Student: The target is an Hpt domain-containing protein from an uncultured Eubacterium species.

Target sequence: MQIKEFYGVIGSDYQKVFARLCSNAIITKFVKAFLQDESYCNFISEYKKGNLEDAFRAVHMFKGLCLNLGFENLSQSSIEITKALRGGKNDVTPQMIEKLTKDYNFVVENIKNIDD

Starting antibody Fv: VH: EVQLQESGPSLVKPSQTLSLTCSVTGDSANIPYWSWIRKFPGNKLEYMGYIFYNLLTEYHPSLKSRISITRDTSKNQYYLQLNSVTTEDTATYYCASGYLDVWGAGTTVTVSS VL: DIVLTQSPATLSVTPGDSVSLSCRASQSVGGELHWYQQKSHESPRLLIKYASQLESGIPSRFSGSGSGTDFTLSINSVETEDFGMYFCQQAESTLLTFGGGTKLEIK

This is the structural model for those sequences.
């Protein structure tokens, strides 16, 4: 599928992303480069270890990446977790982790269907 | 508001490595990628390449064998390294946001014996 | 490589004149063409994005038009502060290219 169709499938507004990044070619390369991101896995790992400061840094980075790529649902899921960890607190629920993981997996699986 | 400042040597000898630093201040959260551009004597601009987070770099084909663009997220700094310079690399070097809407002041580098 | 050819190389005008600067692409860039101004001893400044969208803070005497391969930057009633270099830049490819520039100078 083409990059515009990809954004439609993940429930995101392609025109907003295009207005910022200015290039279909740039957007496509950056979206595919998302598969190389380690911040999601780092968040999951550090959170499971109880390293809340490192977990916050990882999900805050992940949130920034998702916002810049215009992944609207995944951005919202990562914003909620970022808020729940800010300032050293832990208001994260298992349901918030499940939603983040579901939204992440959905984006990753659909990126694999983007044509070269 | 985002501000960029280039720093590094103004004079480099042929065959040496040119190393420049771009320091970013202000709120850069909405800028996911950063570029290096140079202006030759005679006002020709050349896009050298970009870095997107730590996930992807892409370089001008003529520079690909001797250029490196890297970043240090903790310092909010971006680096240009250009190996094996010649007098043809004499230029004003700019860092810019990937959107090319914010540019540094530029730093002039002369490659001369 | 997408080559951008700007013409004329130099344009000598009197303040108050209206001018048009041309940028021609070696292949279609759609609407992904941008215009920059660079005055002496200054950094390039974005004027026009997407061929025709005026950047915030840029005077309305600047305008852009075109699509595909042929693009124009127009300055209605040139002011003394407008003298300098003008560059077009394409973003159709991820490795951006600039035109050779047009120098706008006082007659």
């Amino acid at each position: 599928m083409q990059i515009k169709e990809f954004y439609g499938v993940i429930g995101s507004d392609y025109q907003k992303v295009f207005a910022r990044l200015c290039s279909n070619a740039i957007i496509t390369k950056f979206v595919k480069a998302f598969l190389q991101d380690e911040s999601y896995c780092n968040f999951i790992s550090e959170y499971k270890k109880g390293n809340l400061e490192d977990a916050f840094r990882a999900v805050h980075m992940f949130k920034g990446l998702c916002l810049n790529l215009g992944f609207e649902n995944l951005s919202q899921s990562s914003i909620e977790i970022t808020k729940a960890l800010r300032g050293g607190k832990n208001d994260v629920t298992p349901q918030m982790i499940e939603k983040l993981t579901k939204d992440y997996n959905f984006v990753v699986e659909n990126i694999k269907n983007i044509d070269d | 508001e985002v501000q960029l400042q280039e720093s590094g040597p103004s004079l480099v000898k042929p065959s040496q490595t040119l190393s420049l630093t771009c320091s970013v201040t202000g709120d850069s959260a909405n800028i996911p990628y950063w570029s290096w551009i140079r202006k030759f004597p005679g006002n020709k601009l050349e896009y050298m390449g970009y870095i997107f987070y730590n996930l992807l770099t892409e370089y001008h084909p003529s520079l690909k064998s001797r250029i490196s663009i890297t970043r240090d997220t903790s310092k909010n700094q971006y680096y240009l390294q250009l190996n094996s310079v010649t007098t043809e690399d004499t230029a004003t070097y700019y860092c810019a946001s990937g959107y090319l809407d914010v540019w540094g002041a530029g730093t002039t580098v002369t490659v001369s014996s | 490589d997408i080559v951008l050819t700007q013409s004329p190389a130099t344009l000598s005008v009197t303040p108050g004149d209206s001018v048009s600067l041309s940028c021609r692409a070696s292949q279609s860039v759609g609407g992904e063409l941008h215009w920059y101004q660079q005055k002496s001893h200054e950094s390039p400044r974005l004027l026009i994005k997407y061929a025709s969208q005026l950047e915030s803070g840029i005077p309305s005497r600047f305008s852009g038009s075109g699509s595909g391969t042929d693009f124009t930057l127009s300055i209605n009633s040139v002011e003394t502060e407008d003298f300098g270099m003008y560059f077009c830049q394409q973003a159709e490819s991820t490795l951006l290219t600039f035109g050779g520039g047009t120098k706008l100078e006082i007659k």

Tutor: Every structure and outcome here is computed by a predictive model, with no experimental confirmation.

Student: Numbering each chain sequentially, the first design pairs heavy chain (HC) F52Y with light chain (LC) Y50F. What do the original residues touch?

Tutor: HC F52 packs against target F30, A33, L65 and L69, while LC Y50 lies against target F18 and C22 and hydrogen-bonds to their backbones. The design scores below the parent sequence. HC Y52 keeps only F30, and LC F50 adds target A19 but loses both bonds. Either change could be responsible.

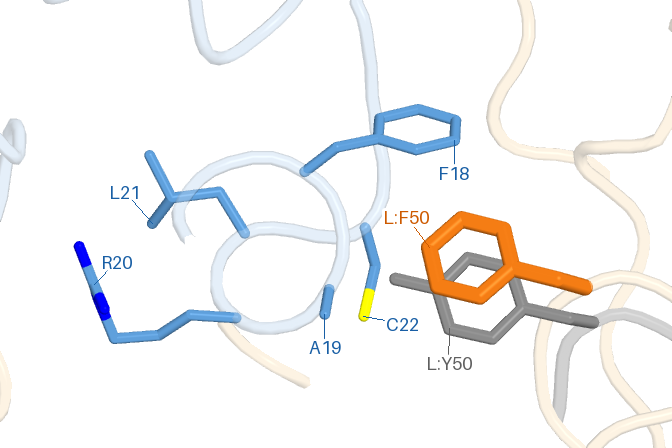
LC Y50F beside target F18 to C22, with the old side chain gray, the new one orange and target residues blue. Each close-up shows one of several predicted models, with close polar atoms joined by dashes; the text goes by what most predictions agree on, which may be fewer bonds.

Student: What about HC F52L with LC Y50M?

Tutor: These replace the same two rings, and the design is far inferior by the score. HC L52 reaches only target F30, and LC M50 only target F18. Both remain hydrophobic but apparently cover too little surface.

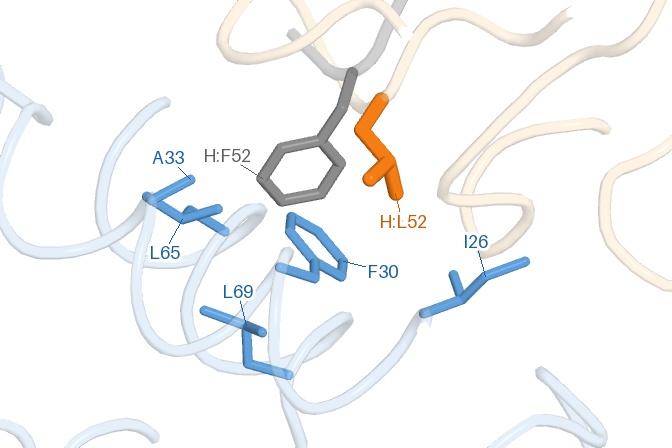
HC F52L with target I26, F30, A33, L65 and L69.

Student: And HC L56W with HC Y99M?

Tutor: L56 rests on target K29, F30 and A33, and Y99 on target R20 and L21. The calculation disfavors the pair. W56 trades K29 for L65, while M99 touches only C22. The bulkier tryptophan or the missing tyrosine may disturb the fit.

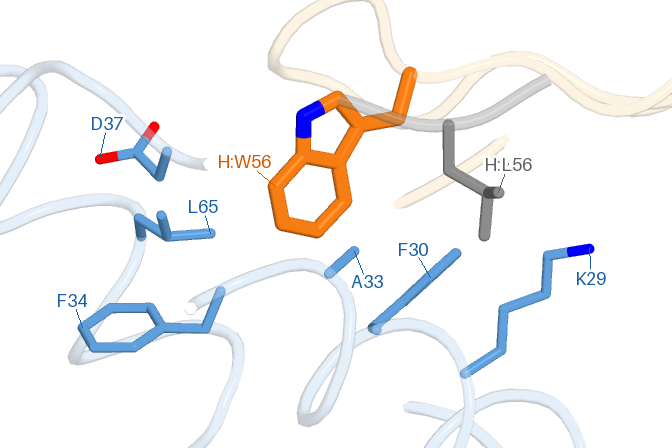
HC L56W near target K29, F30, A33 and L65.

Student: How does HC F52L fare alongside HC Y53K?

Tutor: F52 covers the hydrophobic patch around target F30. Y53 touches target L65 and hydrogen-bonds to N68 and the G64 backbone. This design scores far below the parent sequence, and its pose is too uncertain to read contacts from. Removing adjacent rings plausibly strips away an anchor.

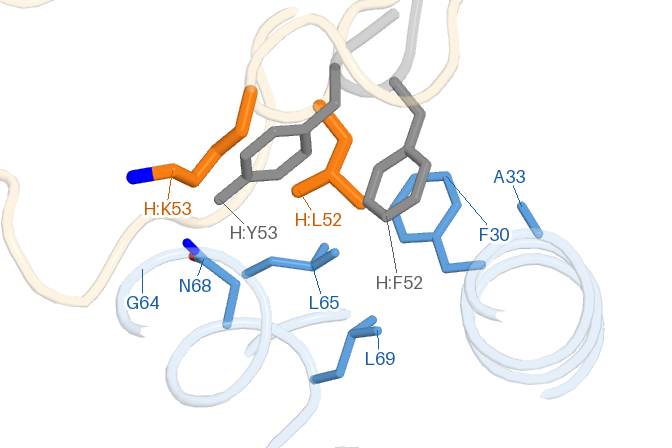
HC F52L and Y53K with target F30, A33, G64, L65, N68 and L69.

Student: Suppose we combine HC L56I and HC Y99F.

Tutor: Again, L56 meets target K29, F30 and A33, and Y99 meets R20 and L21. These edits are predicted to weaken binding greatly. I56 keeps all three partners, but F99 shifts to C22. The tyrosine hydroxyl may help position that ring, though isoleucine's different branching could also matter.

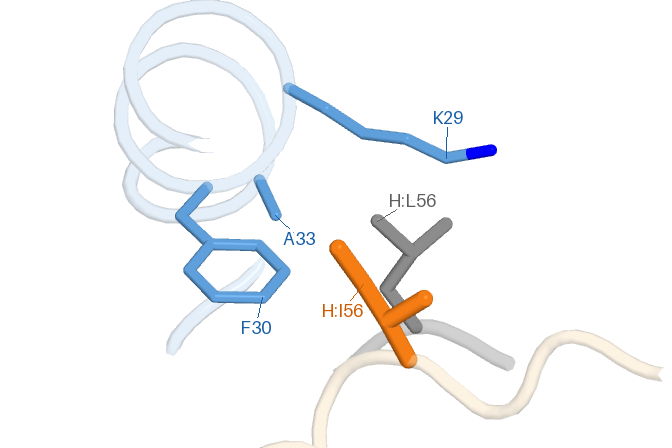
HC L56I with target K29, F30 and A33.

Student: What happens with HC Y33I and HC E58S?

Tutor: Y33 sits against target L21, I26 and F30, and E58 forms a salt bridge with target K29. The calculation strongly disfavors this design and finds no reliable pose. An aromatic contact and a charge pair go together, so their costs cannot be separated.

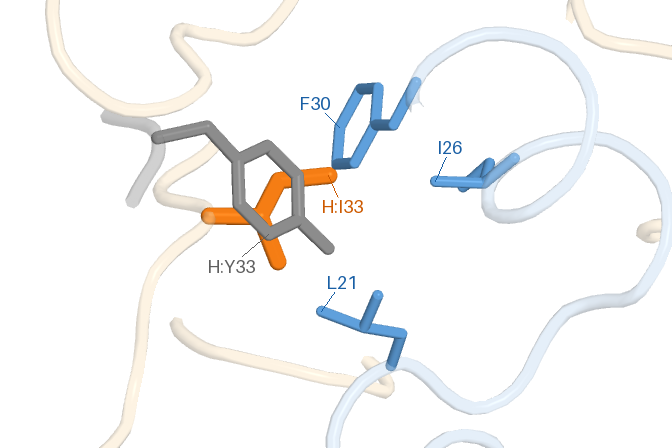
HC Y33I with target L21, I26 and F30.

Student: What about HC Y53F alone?

Tutor: Y53 bonds to target G64 and N68 while touching L65. The edit is expected to hurt. F53 contacts all three but makes neither hydrogen bond, suggesting that the hydroxyl suits this polar edge of the patch.

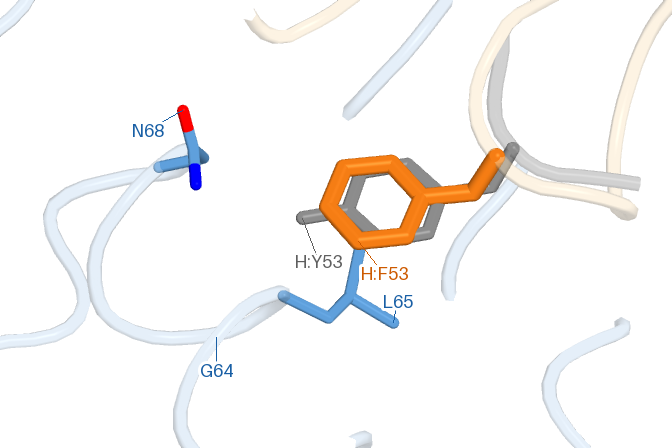
HC Y53F with target G64, L65 and N68.

Student: And LC Y50R?

Tutor: Y50 contacts target F18 and C22 and bonds to both backbones. Arginine is superior by the score, so it joins the parent sequence. It keeps both contacts and the F18 bond. A long, flexible hydrogen-bond donor may suit the exposed backbone there, although the contacts alone don't explain the gain.

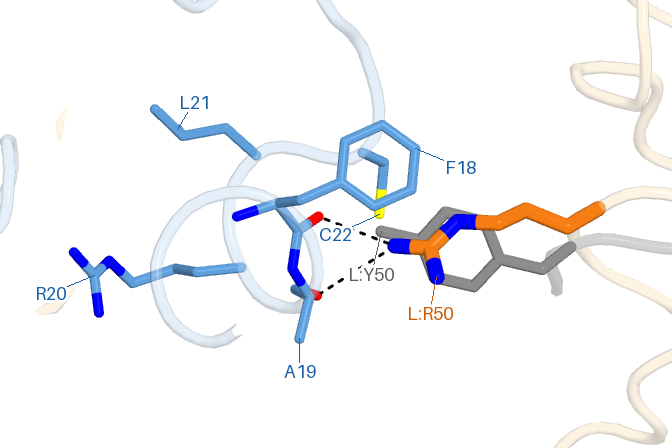
LC Y50R beside target F18 to C22.

Student: The heavy chain has a Y50 too. What does HC Y50V do?

Tutor: That tyrosine rests against target F30 in the current parent sequence. The design scores far below it. V50 makes no lasting target contact, probably because valine is too short.

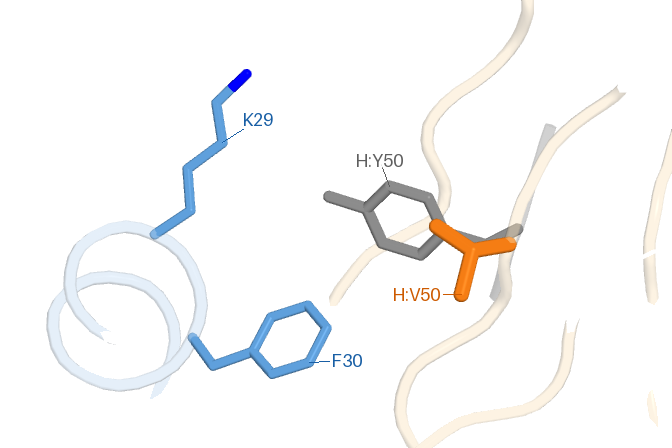
HC Y50V with target K29 and F30.

Student: How about HC F52Y by itself?

Tutor: F52 touches target F30, A33, L65 and L69. The edit is predicted to weaken binding. Y52 loses A33 and L69 and bonds to N68, while HC Y53 loses its own N68 bond. The hydroxyl seems to draw the ring away from its hydrophobic seat.

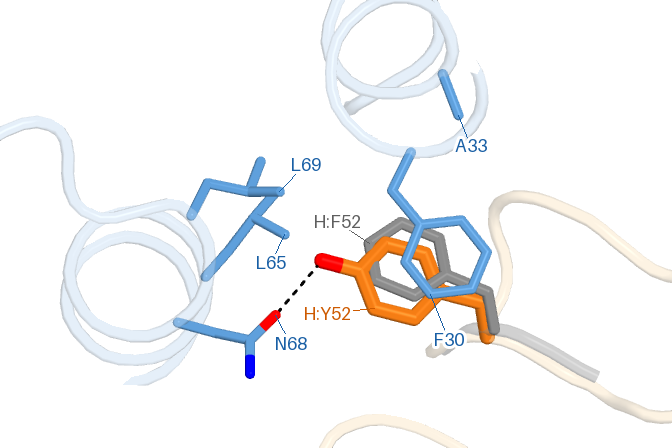
HC F52Y with target F30, A33, L65, N68 and L69.

Student: What comes of LC T94S?

Tutor: T94 lies against target A25, I26 and K29 and hydrogen-bonds to K29. The calculation favors serine, which is carried forward. S94 keeps the K29 contact and bond but lets go of the other two here. Dropping the methyl might ease crowding, though the contacts show no clear cause.

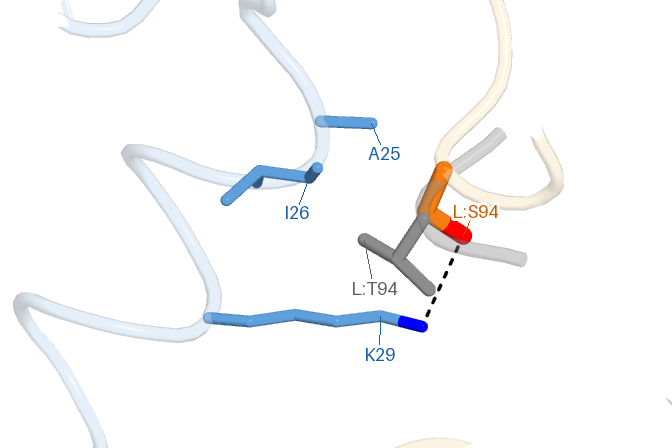
LC T94S with target A25, I26 and K29.

Student: And HC P32V?

Tutor: P32 touches target N68. Valine is far inferior by the score, yet still touches N68. Proline restricts the backbone, so it may be holding this loop in shape.

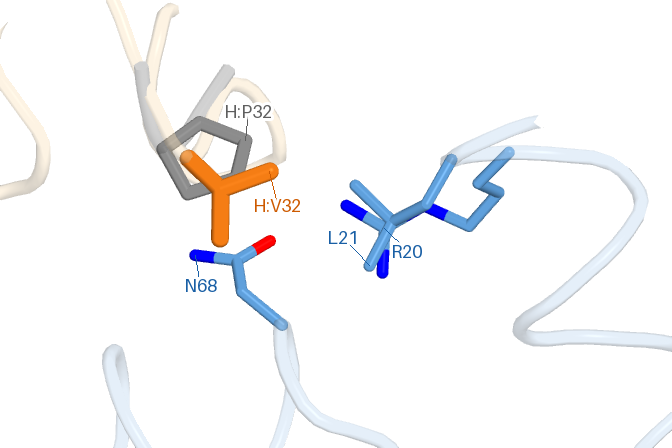
HC P32V with target R20, L21 and N68.

Student: What about LC Q53T with LC A91G?

Tutor: Q53 has no persistent target contact, while the A91 backbone bonds to target S23. The pair is expected to hurt badly. T53 stays uninvolved, and G91 merely grazes target S23 and I26. Glycine may loosen the loop, but its effect isn't isolated.

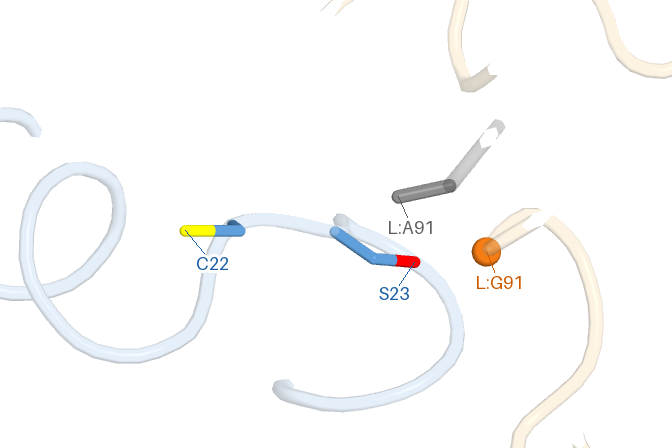
LC A91G with target C22 and S23.

Student: Does LC G31K change anything?

Tutor: G31 makes no regular contact with the target. The design scores far below the parent sequence. K31 makes none either, but LC R50 loses its bond to target F18, and HC E58 its packing against target K29. Perhaps the loop needs a backbone shape that glycine adopts most easily.

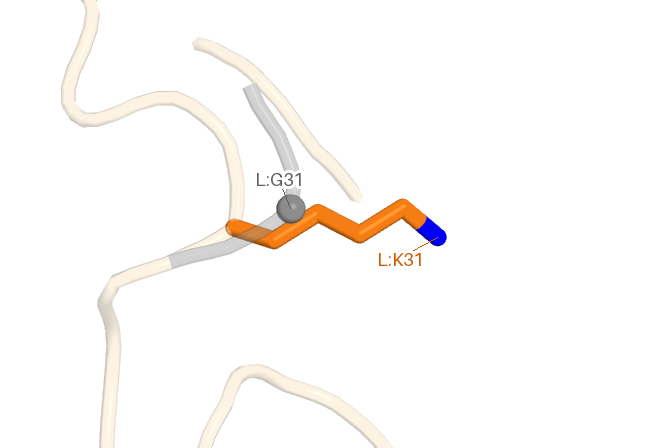
LC G31K, with no target residue near enough to be drawn.

Student: How does HC L55I with LC L96S turn out?

Tutor: HC L55 touches target A33, Q36, D37 and L65, whereas LC L96 has no stable target contact. The pair is predicted to strengthen binding, and both edits enter the parent sequence. I55 keeps all but L65, S96 stays off the target, and HC Y50 picks up target I26. Subtle repacking may be responsible, but neither edit can take sole credit.

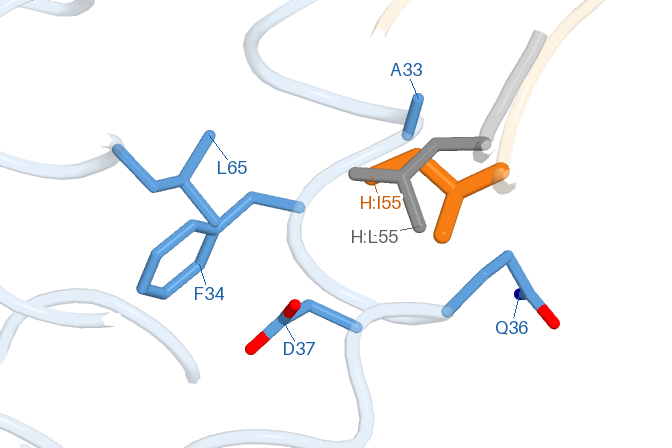
HC L55I with target A33, F34, Q36, D37 and L65.

Student: What if HC I55L restores leucine, together with HC Y50L?

Tutor: I55 meets target A33, Q36 and D37, and Y50 now meets I26 and F30. The calculation strongly disfavors this. L55 swaps Q36 for L65, and L50 keeps only F30. Given the valine result at HC 50, losing that ring is a likely contributor.

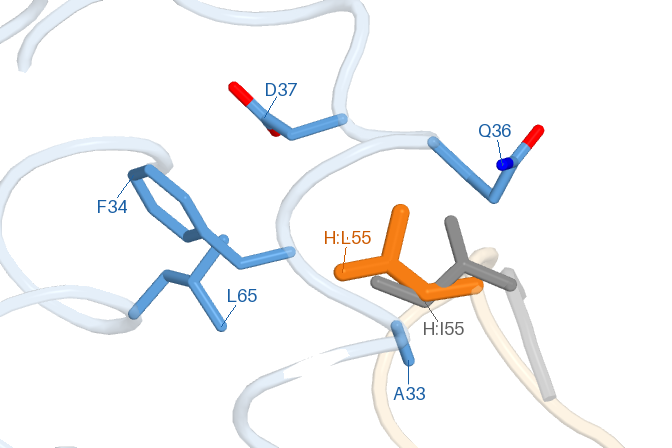
HC I55L with target A33, F34, Q36, D37 and L65.

Student: And HC I55V?

Tutor: I55 rests on target A33, Q36 and D37. Valine is inferior by the score. It keeps those partners, but HC Y50 loses target I26 and HC E58 packs less against target K29. Isoleucine's extra carbon may help seat the whole loop.

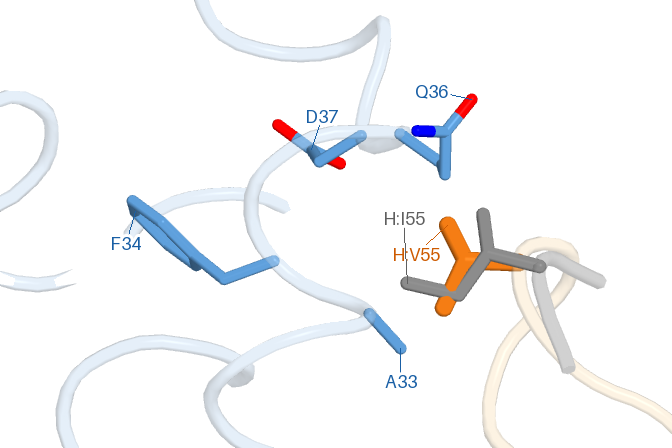
HC I55V with target A33, F34, Q36 and D37.

Student: What about LC S93T?

Tutor: S93 only brushes target S23 and A25. The design scores about level with the parent sequence, so serine stays. T93 just skims S23, suggesting a peripheral position with room for a methyl.

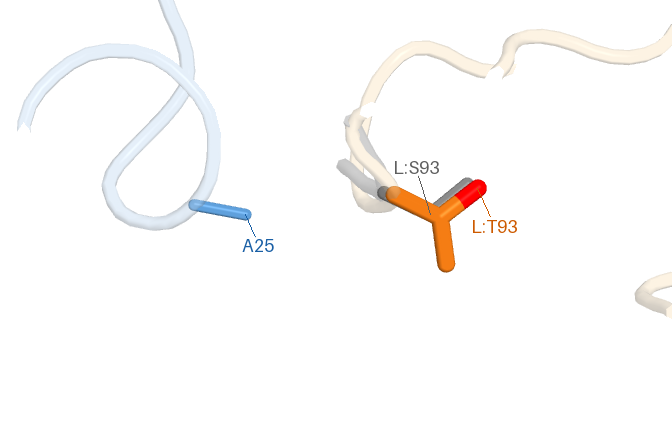
LC S93T with target A25.

Student: Which design is best overall?

Tutor: The one carrying HC L55I with LC Y50R, T94S and L96S. It scores far above the starting design, and its interface is predicted with confidence.

Final sequence: VH: EVQLQESGPSLVKPSQTLSLTCSVTGDSANIPYWSWIRKFPGNKLEYMGYIFYNILTEYHPSLKSRISITRDTSKNQYYLQLNSVTTEDTATYYCASGYLDVWGAGTTVTVSS VL: DIVLTQSPATLSVTPGDSVSLSCRASQSVGGELHWYQQKSHESPRLLIKRASQLESGIPSRFSGSGSGTDFTLSINSVETEDFGMYFCQQAESSLSTFGGGTKLEIK

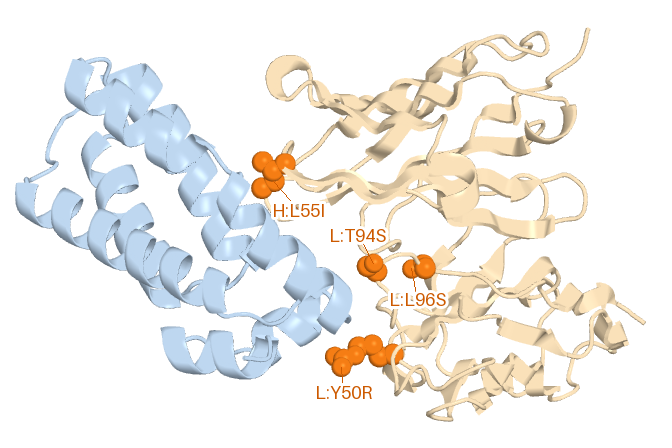
The final complex, with the target pale blue, the binder pale orange and the changed side chains as orange spheres.

Student: So what does this target want from a binder?

Tutor: The predictions favor aromatic cover for its hydrophobic helical face: HC Y33 and Y50 over target I26 and F30, and HC F52, without a hydroxyl, against target F30, A33, L65 and L69. At the edges they favor side chains that both pack and make polar contacts: HC Y53 at target N68, HC Y99 at target R20 and L21, and HC E58 at target K29. The evidence for Y33, E58, Y99 and the neighboring HC L56 comes only from paired edits.

They also favor arginine at LC 50 beside target F18 and C22, a small serine at LC 94 near target K29, and isoleucine at HC 55 by target A33, Q36 and D37, accompanied by LC S96. They argue against shrinking the central rings, removing the HC Y53 hydroxyl, or disturbing likely loop-shaping residues such as HC P32, LC G31 and possibly LC A91.